# Fitting an antibody to an SMI1/KNR4 family protein

The target is a bacterial protein of the SMI1/KNR4 family, or possibly one domain of it. Its binding site combines strands, hydrophobic helix faces and loops rich in aspartate.

Target sequence: MLGGFNPIKYGDLPIEKLYCDLVESFGELRNMVPFAYDDGGDSFLLSLKSDDSLGKVFIFLMDDKEIELVSDLFSEFIKELFS

Starting antibody Fv: VH: QVQLPESGPRLVKPSETLSLTCSVSGESIRRRFVRYTWIRQHPGKGLEWIGNIRDDGKTKYSPSLKTRLTISIDTSKNQFYLRLNSATAADTAVYYCARSAPFFVLGPFPVPKSVVWGQGTTVTVSS VL: DIVMTQSPLSLPVTPGEPASISCRSSQSLQDIFGANWLDWYLQKPGQSPQLLIYLASIRASGVPDRFSGSGSGTYFTLKISRVEAEDVGVYYCMQALQSPKTFGQGTKVEIK

Co-folded model of the target and the binder:
């Protein structure tokens, strides 16, 4: 598996390409990659860990210093934001 | 395009509750991870962040106002609200609502940060 | 609360000249991932504030390239390479790292 990528295809959406590009760019970096933010100071993280979390999206809650699961699949997260 | 008209009484008596409504048009208030914020500007002074609420109802409040402050959402009306109890003259200000959605900084499809502000509504607290 | 201190508070300018505004925070605005949570806003006369710069250095959509932001940690700078008449108003820095979000006092830029 390329950096733990779980390929899911949903029609013509470019979600899989965005995910692959992120993993390609940061596959050698930290186990959690901040790729997006909300205005509350919180960070959306893509897990590159070699465990059950691989490919899942989390949010790091800056004020609470906590991490919460947001989506089991990066593609579903992107789809939800732009729908 | 998203628009955020503020509404509510312009004059509030001391000790009463200051209540404002922000009506959201151009998008659903249920849109995930969007934050809706209240900010105020005191006469002849700068900006003060009051607090925000996310689509799921999670709030963050300014500590100086927290004991008097409630921010809430009504998804059926596509509105969010500011309630500030026990108003004093120090609460006289122009009140703004604002909206921000998640923004991307990595990848081939960046989504820039965009913050939409309402036009502001003046509230005076006076006997 | 993170205290934000702007300098100068009043900045008379001649059109075509550069301008620079500084912003200092009482503690670092850098998060554990290395991002600096400093935004710049402009409030033109009679208008609501508008976002100019976010994450210290990224221009918001539609903001002319004569505006640039720089800095990290506790010290940040907004520069206007050549001031235009439409750039008058009050400039605010804001830290977006933690609640409560806090603003600087504002810098009034006006034509002298």
């Amino acid at each position: 598996m390329l950096g733990g990528f779980n390929p899911i295809k949903y029609g013509d959406l470019p979600i899989e390409k965005l995910y692959c590009d992120l993993v390609e760019s940061f596959g050698e970096l930290r186990n959690m990659v901040p790729f997006a933010y909300d205005d509350g100071g919180d960070s959306f993280l893509l897990s590159l860990k070699s465990d059950d979390s691989l490919g899942k999206v989390f949010i790091f809650l800056m004020d609470d210093k906590e991490i919460e699961l947001v989506s089991d699949l990066f593609s579903e997260f992107i789809k939800e934001l732009f729908s | 395009q998203v628009q955020l008209p503020e509404s509510g009484p312009r004059l509030v008596k001391p000790s009463e509750t200051l209540s404002l409504t922000c009506s959201v048009s151009g998008e659903s208030i249920r849109r995930r991870f969007v934050r809706y914020t209240w900010i105020r500007q005191h006469p002849g002074k700068g900006l003060e962040w009051i607090g925000n609420i996310r689509d799921d109802g999670k709030t963050k409040y300014s500590p100086s106002l927290k004991t008097r402050l409630t921010i809430s959402i009504d998804t059926s009306k596509n509105q969010f609200y500011l309630r500030l109890n026990s108003a004093t003259a120090a609460d006289t200000a122009v009140y703004y609502c604002a909206r921000s959605a998640p923004f991307f900084v990595l990848g081939p499809f960046p989504v820039p940060k965009s913050v939409v502000w309402g036009q502001g509504t003046t509230v005076t607290v006076s006997s | 609360d993170i205290v934000m201190t702007q300098s100068p508070l009043s900045l008379p300018v001649t059109p075509g000249e550069p301008a620079s505004i500084s912003c200092r925070s009482s503690q670092s605005l850098q998060d554990i991932f290395g991002a600096n949570w400093l935004d710049w806003y402009l409030q033109k006369p009679g208008q609501s504030p508008q976002l100019l710069i976010y994450l210290a250095s990224i221009r918001a959509s539609g903001v002319p390239d004569r505006f640039s932001g720089s800095g990290s940690g506790t010290y940040f700078t907004l520069k206007i390479s050549r001031v235009e008449a439409e750039d008058v108003g009050v400039y605010y820095c804001m830290q977006a790292l933690q609640s409560p979000k806090t603003f600087g006092q504002g810098t009034k830029v006006e034509i002298k």

Every structure here is computed, and candidates are judged by predicted interface quality rather than measured affinity. Numbering runs sequentially along each chain, not by an antibody scheme. Antibody residues are labelled heavy or light, and each candidate is built on and compared with the current lead, the best design so far.

At the outset, heavy CDR3 pairs its backbone with the target strand at F35 and Y37 and reaches the helix carrying L81 and F82. Light CDR1 lies over neighbouring hydrophobic residues, while heavy-chain arginines and lysines meet target acids.

Candidate 1. The first substitution is light D31->N, replacing an aspartate that rests against target M62. The model finds this candidate more likely to bind, and it becomes the current lead. The asparagine only grazes target Y37, S43 and M62, but heavy L106 gains a backbone hydrogen bond to target F35 and light A35 settles against target Y37. Removing a negative charge near such an acidic surface is a plausible reason for the gain.

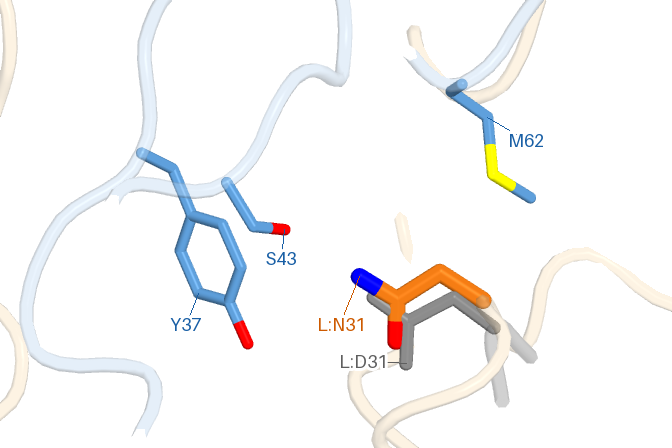
Light D31->N near target Y37, S43 and M62, with the old side chain gray, the new one orange and target residues blue. Each close-up shows one of several predicted models, with close polar atoms joined by dashes; the description keeps to bonds found in a majority of the models.

Candidate 2. Light W37->F shrinks an aromatic side chain that lies against target Y37 and G41. Predicted binding is essentially unchanged, so the current lead stays. Phenylalanine keeps the contact with target Y37, though not G41, suggesting that a single ring is enough here.

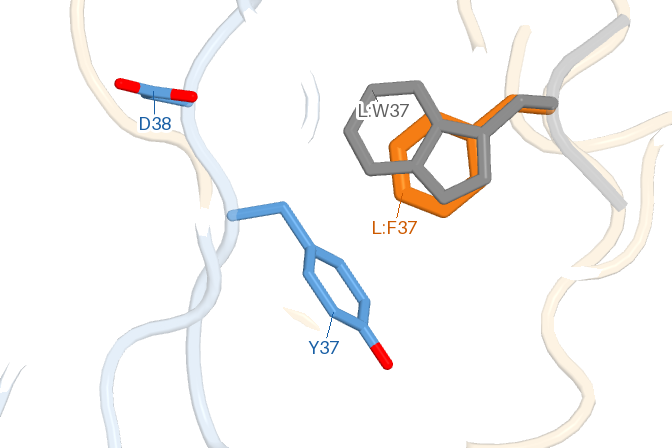
Light W37->F beside target Y37 and D38.

Candidate 3. Heavy R54->N and K60->N remove two positive charges. The arginine skims target D38, D42, I59 and L61, and the lysine forms a salt bridge with target D63. The model sees little difference, and neither substitution is kept. Heavy N54 has no lasting contact, and heavy N60 only brushes target D63. That salt bridge appears dispensable, perhaps because water competes well for exposed charges.

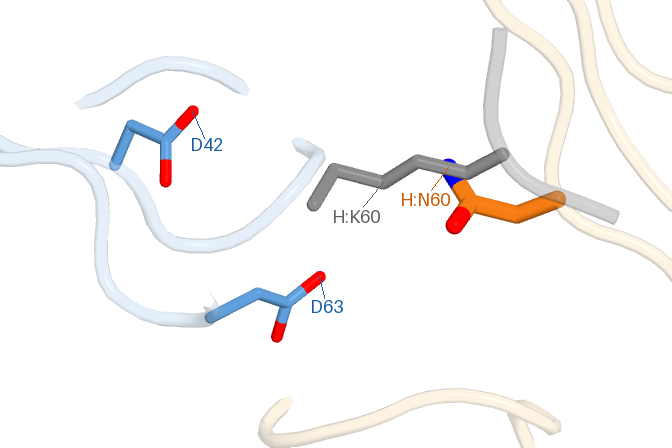
Heavy K60->N near target D42 and D63.

Candidate 4. Heavy F104->I and V111->K arrive together with light W37->F. Heavy F104 sits among target F35, A36, I78 and L81, heavy V111 just reaches target F82, and light W37 covers target Y37 and G41. The combination is predicted to boost binding, and all three substitutions enter the current lead. Heavy I104 now nestles against target A36, L81 and F82, heavy K111 lies along target L81 and F82, and light F37 keeps both of the tryptophan's partners. The light substitution was neutral alone, which points toward the heavy pair without separating them. Isoleucine may fit the hollow more comfortably, while lysine offers a long hydrocarbon stem and a charge that suits an acidic target.

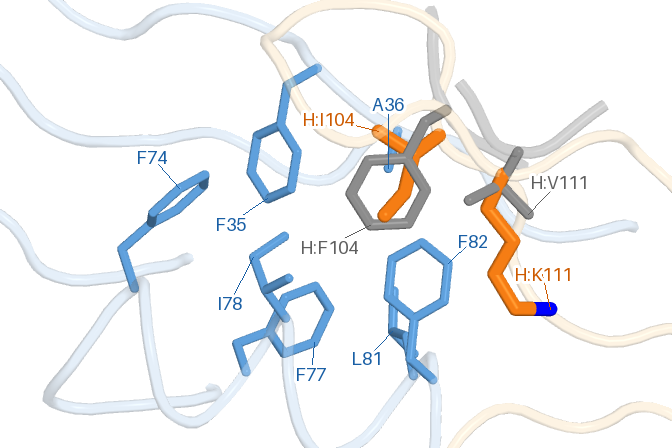
Heavy F104->I and V111->K among target F35, A36, I78, L81 and F82.

Candidate 5. Heavy R31->S is paired with heavy P110->V. In the current lead, the arginine hydrogen-bonds to the target's terminal S83, and the proline has a glancing contact with target F82. The result is a predicted loss, and the pair is dropped. Heavy S31 no longer holds onto the target, while heavy V110 touches as lightly as the proline did. A shorter reach at heavy 31 or altered loop geometry at heavy 110 could be responsible.

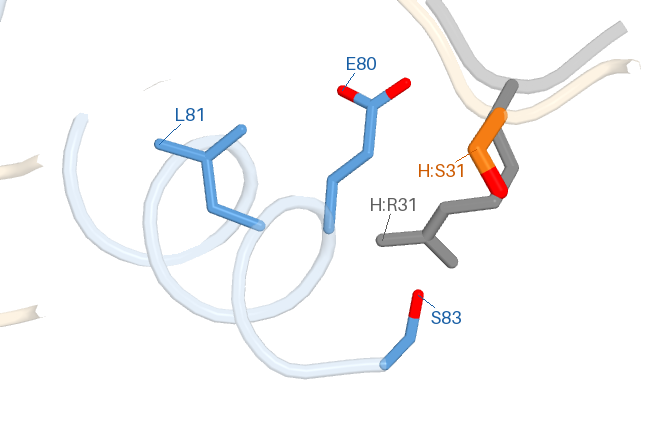
Heavy R31->S near target E80, L81 and S83.

Candidate 6. The substitutions are heavy F103->L, heavy L106->T and light G34->E. Heavy F103 and L106 meet target Y37 and F35, respectively, through both packing and backbone hydrogen bonds, while light G34 has no regular partner. By the model, this candidate is far less likely to bind, so it is set aside. Heavy L103 preserves both interactions, but heavy T106 keeps only the packing. Light E34 forms a salt bridge with target K17 yet also comes close to target D21. Charge repulsion and a smaller, more polar residue on target F35 may both contribute.

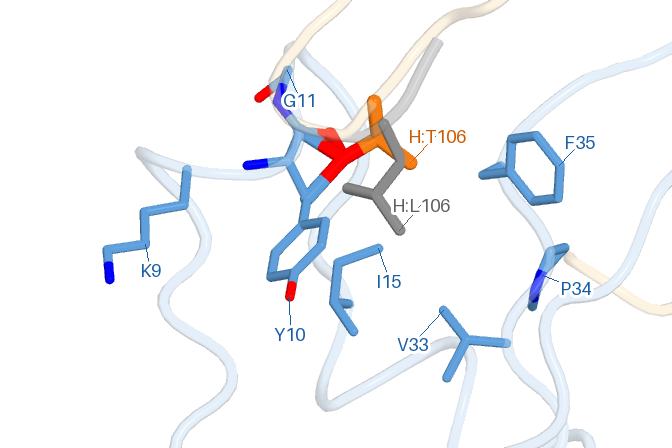
Heavy L106->T with target I15, V33, P34 and F35.

Candidate 7. Heavy D55->N, G107->P and P110->Q alter residues that hardly meet the target, the only contact being a faint one between heavy P110 and target F82. This brings a predicted gain, and the current lead takes all three. The new side chains are just as detached, but heavy V105 gains packing on target F35, and heavy F109 trades target F82 for F74. The effect may be indirect: relocating a proline changes the shapes a loop can adopt, and losing an aspartate reduces negative charge.

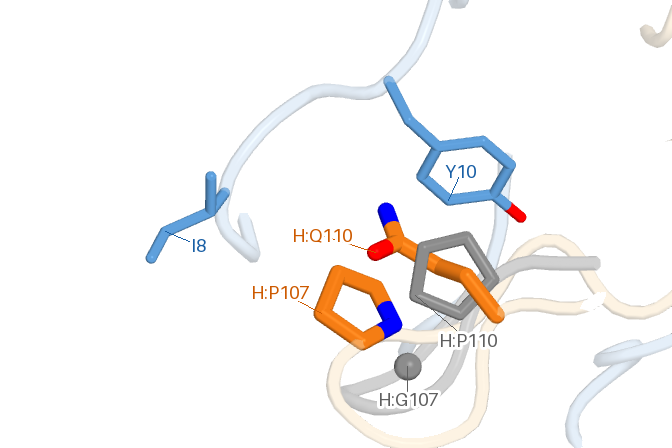
Heavy P110->Q and G107->P with target I8 and Y10.

Candidate 8. Heavy V105->R, heavy K111->Y and light F33->I all change residues involved in packing. Heavy V105 contacts target F35 and Y37, heavy K111 contacts target L81 and F82, and light F33 spans target L29, P34, S43 and L45. Predicted binding falls sharply, and the current lead stands. The antibody shifts on the target. Heavy R105 retains the backbone bond to target F35 but loses the valine's packing, heavy Y111 keeps only target F82, and light I33 leaves its patch for target Y37. Disrupting several hydrophobic contacts at once is the likely cost, though no one substitution can be blamed.

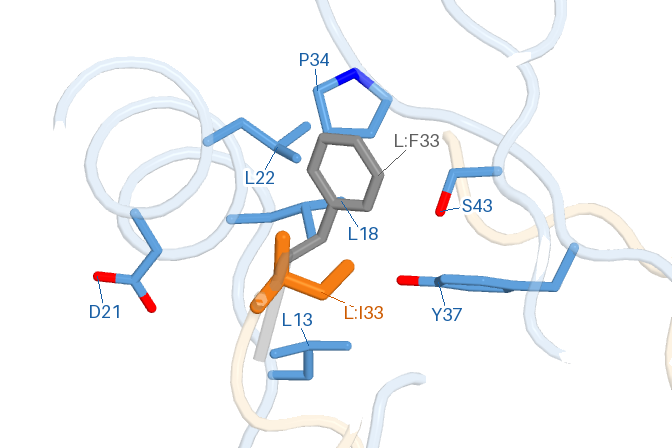
Light F33->I with target L22, P34, Y37 and S43.

Candidate 9. Heavy L106->F enlarges a side chain that leans on target F35. This is predicted to diminish binding, so leucine stays. The new ring still meets target F35, but neighbouring heavy V105 loses its own contact with that residue. The extra bulk seems to disturb how the loop sits along the strand.

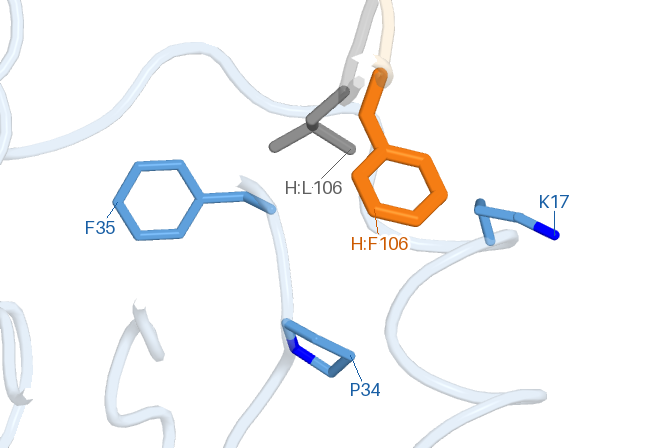
Heavy L106->F beside target K17, P34 and F35.

Candidate 10. Light Q30->G removes a side chain with no consistent target contact. The prediction barely moves, and the current lead is retained. Glycine makes no contact either, and although light A35 returns to target Y37, that brings no evident benefit.

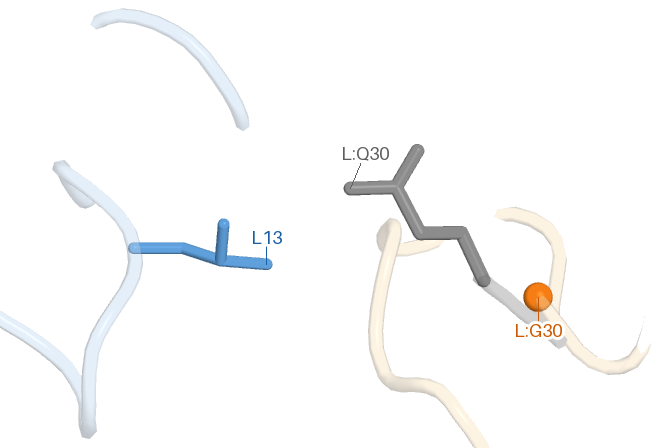
Light Q30->G with target L13.

Candidate 11. Heavy F33->Y, I104->F and V105->I each add bulk. Heavy F33 sits against target F44, I59, V70 and F77, heavy I104 against target F35, A36, L81 and F82, and heavy V105 against target F35 and Y37. A large predicted loss follows, and none is carried forward. All those contacts survive, with heavy F104 adding target I78 and heavy I105 adding target P34. However, the binding pose moves, and heavy R32 loses a hydrogen bond to the backbone of target V70. Crowding is one possible cause, as is placing a hydroxyl in a hydrophobic pocket.

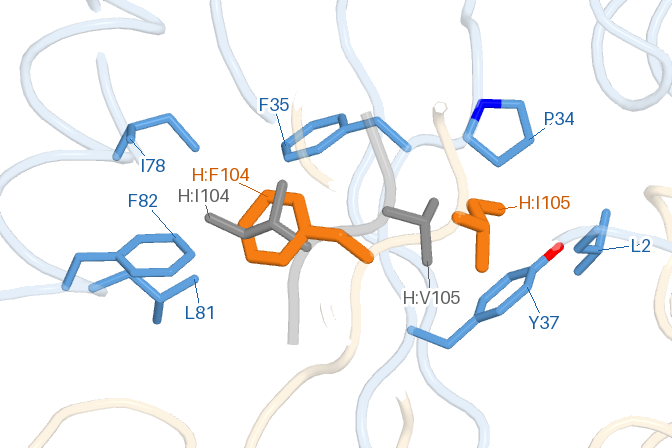
Heavy I104->F and V105->I with target P34, F35, Y37, I78, L81 and F82.

Candidate 12. Heavy V105->I comes with heavy L106->G. Both original residues pack against target F35, and the valine also pairs with its backbone and touches target Y37. The model rates this candidate less likely to bind, leaving the current lead in place. Heavy I105 keeps only target Y37, heavy G106 makes no stable contact, and heavy I104 also lets go of target F35. The loop has released this part of the strand, plausibly because glycine removes packing and adds flexibility.

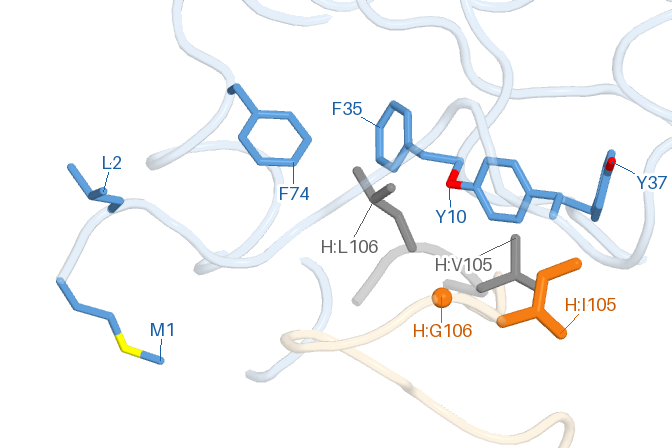
Heavy V105->I and L106->G near target F35, Y37 and F74.

Candidate 13. Light N36->F puts an aromatic ring where asparagine has no settled target partner. Predicted binding holds level, and the substitution is not adopted. The ring finds no partner either, so its hydrophobic surface apparently goes unused.

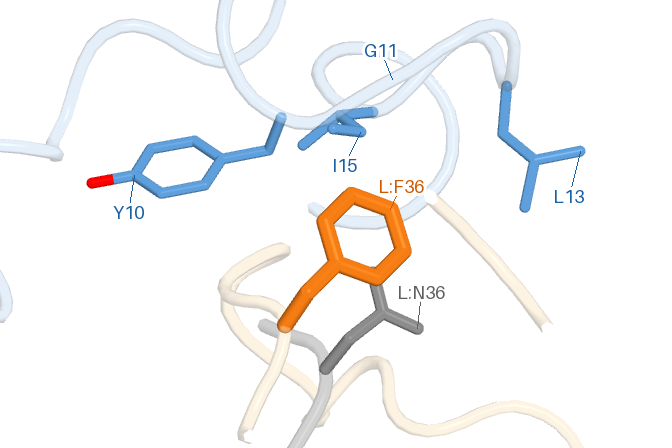
Light N36->F with target Y10, G11, L13 and I15.

Candidate 14. Heavy I104->F and V105->I return, now with heavy Q110->T. The old residues at heavy 104 and 105 cover target F35, A36, Y37, L81 and F82, and the glutamine grazes target F82. This set is predicted to diminish binding greatly and is discarded. Heavy F104 and I105 again add target I78 and P34, while heavy T110 falls out of contact. The contacts alone do not explain the drop. Still, this pair has now fared badly with and without heavy F33->Y, which suggests that the two larger side chains fit poorly together.

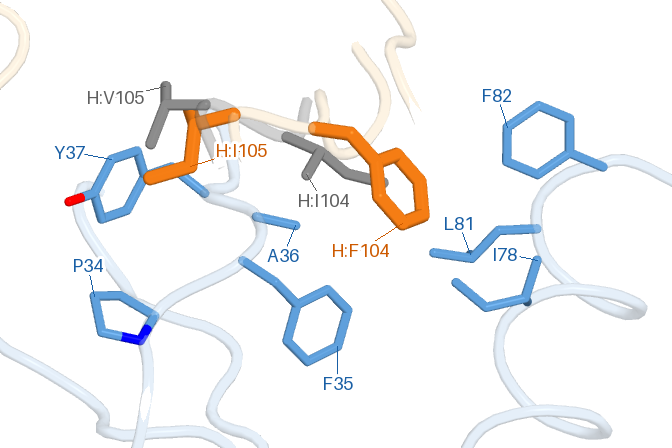
Heavy I104->F and V105->I against target P34, F35, A36, Y37, I78, L81 and F82.

Candidate 15. Heavy R31->M replaces the arginine hydrogen-bonded to the backbone of target S83, and heavy S114->K replaces a serine that stays clear of the target. The pair is more likely to bind, by the model, and becomes the current lead. Heavy M31 lightly touches target E80, L81 and S83, heavy K114 has no fixed partner, and light A35 regains target Y37. These contacts offer little explanation, though the lysine may provide longer-range attraction. The arginine's hydrogen bond is evidently not essential, so its loss alone is unlikely to explain candidate 5.

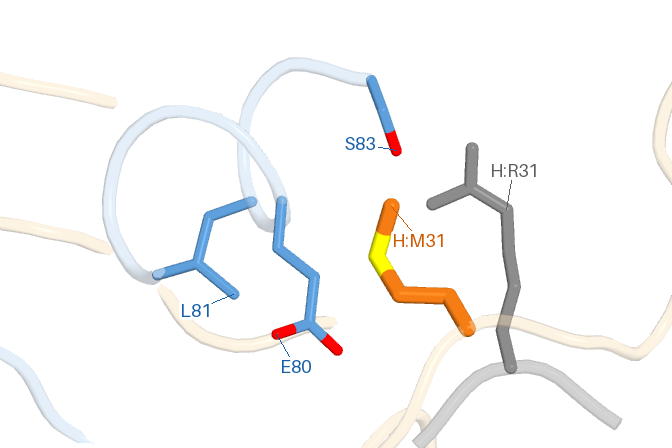
Heavy R31->M beside target E80, L81 and S83.

Candidate 15 is the best design overall, with a confidently modelled interface and far better predicted binding than the start. It carries heavy R31->M, D55->N, F104->I, G107->P, P110->Q, V111->K and S114->K, plus light D31->N and W37->F.

Final antibody Fv: VH: QVQLPESGPRLVKPSETLSLTCSVSGESIRMRFVRYTWIRQHPGKGLEWIGNIRNDGKTKYSPSLKTRLTISIDTSKNQFYLRLNSATAADTAVYYCARSAPFIVLPPFQKPKKVVWGQGTTVTVSS VL: DIVMTQSPLSLPVTPGEPASISCRSSQSLQNIFGANFLDWYLQKPGQSPQLLIYLASIRASGVPDRFSGSGSGTYFTLKISRVEAEDVGVYYCMQALQSPKTFGQGTKVEIK

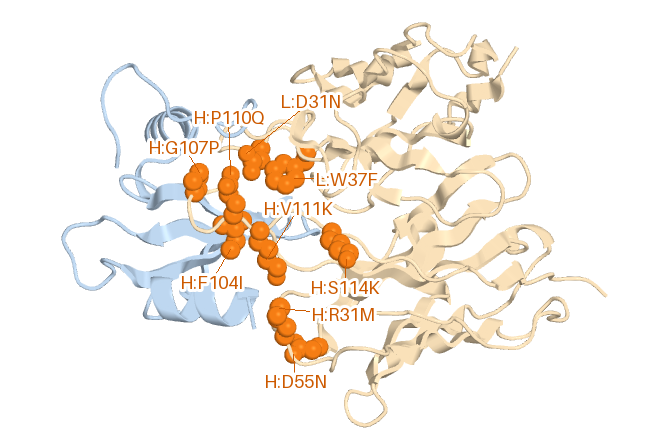
The final complex, with the target pale blue, the antibody pale orange and side chains that differ from the start as orange spheres.

For this target, the predictions favor a heavy CDR3 that pairs with the strand at target F35 and Y37 through the backbones of heavy F103 and V105. Medium-sized aliphatic side chains suit this stretch: heavy I104 between strand and helix, and heavy V105 and L106 on target F35. Around it, the best model places phenylalanine at heavy 33 against target F44, I59, V70 and F77, at heavy 109 against target F74 and I78, and at light 33 against target L29, P34, L45 and F60. Either aromatic tried at light 37 serves to cover target Y37.

The predictions also lean toward a neutral amide at light 31 and a long side chain such as lysine at heavy 111. Heavy R32, R35 and K113 meet target E80, D42 and D39 throughout the favored arrangement, although their individual importance is untested. The main things to avoid are enlarging heavy 104 and 105 together, straying from leucine at heavy 106, and stripping several hydrophobic contacts at once. Extra acidic residues in light CDR1 also deserve caution.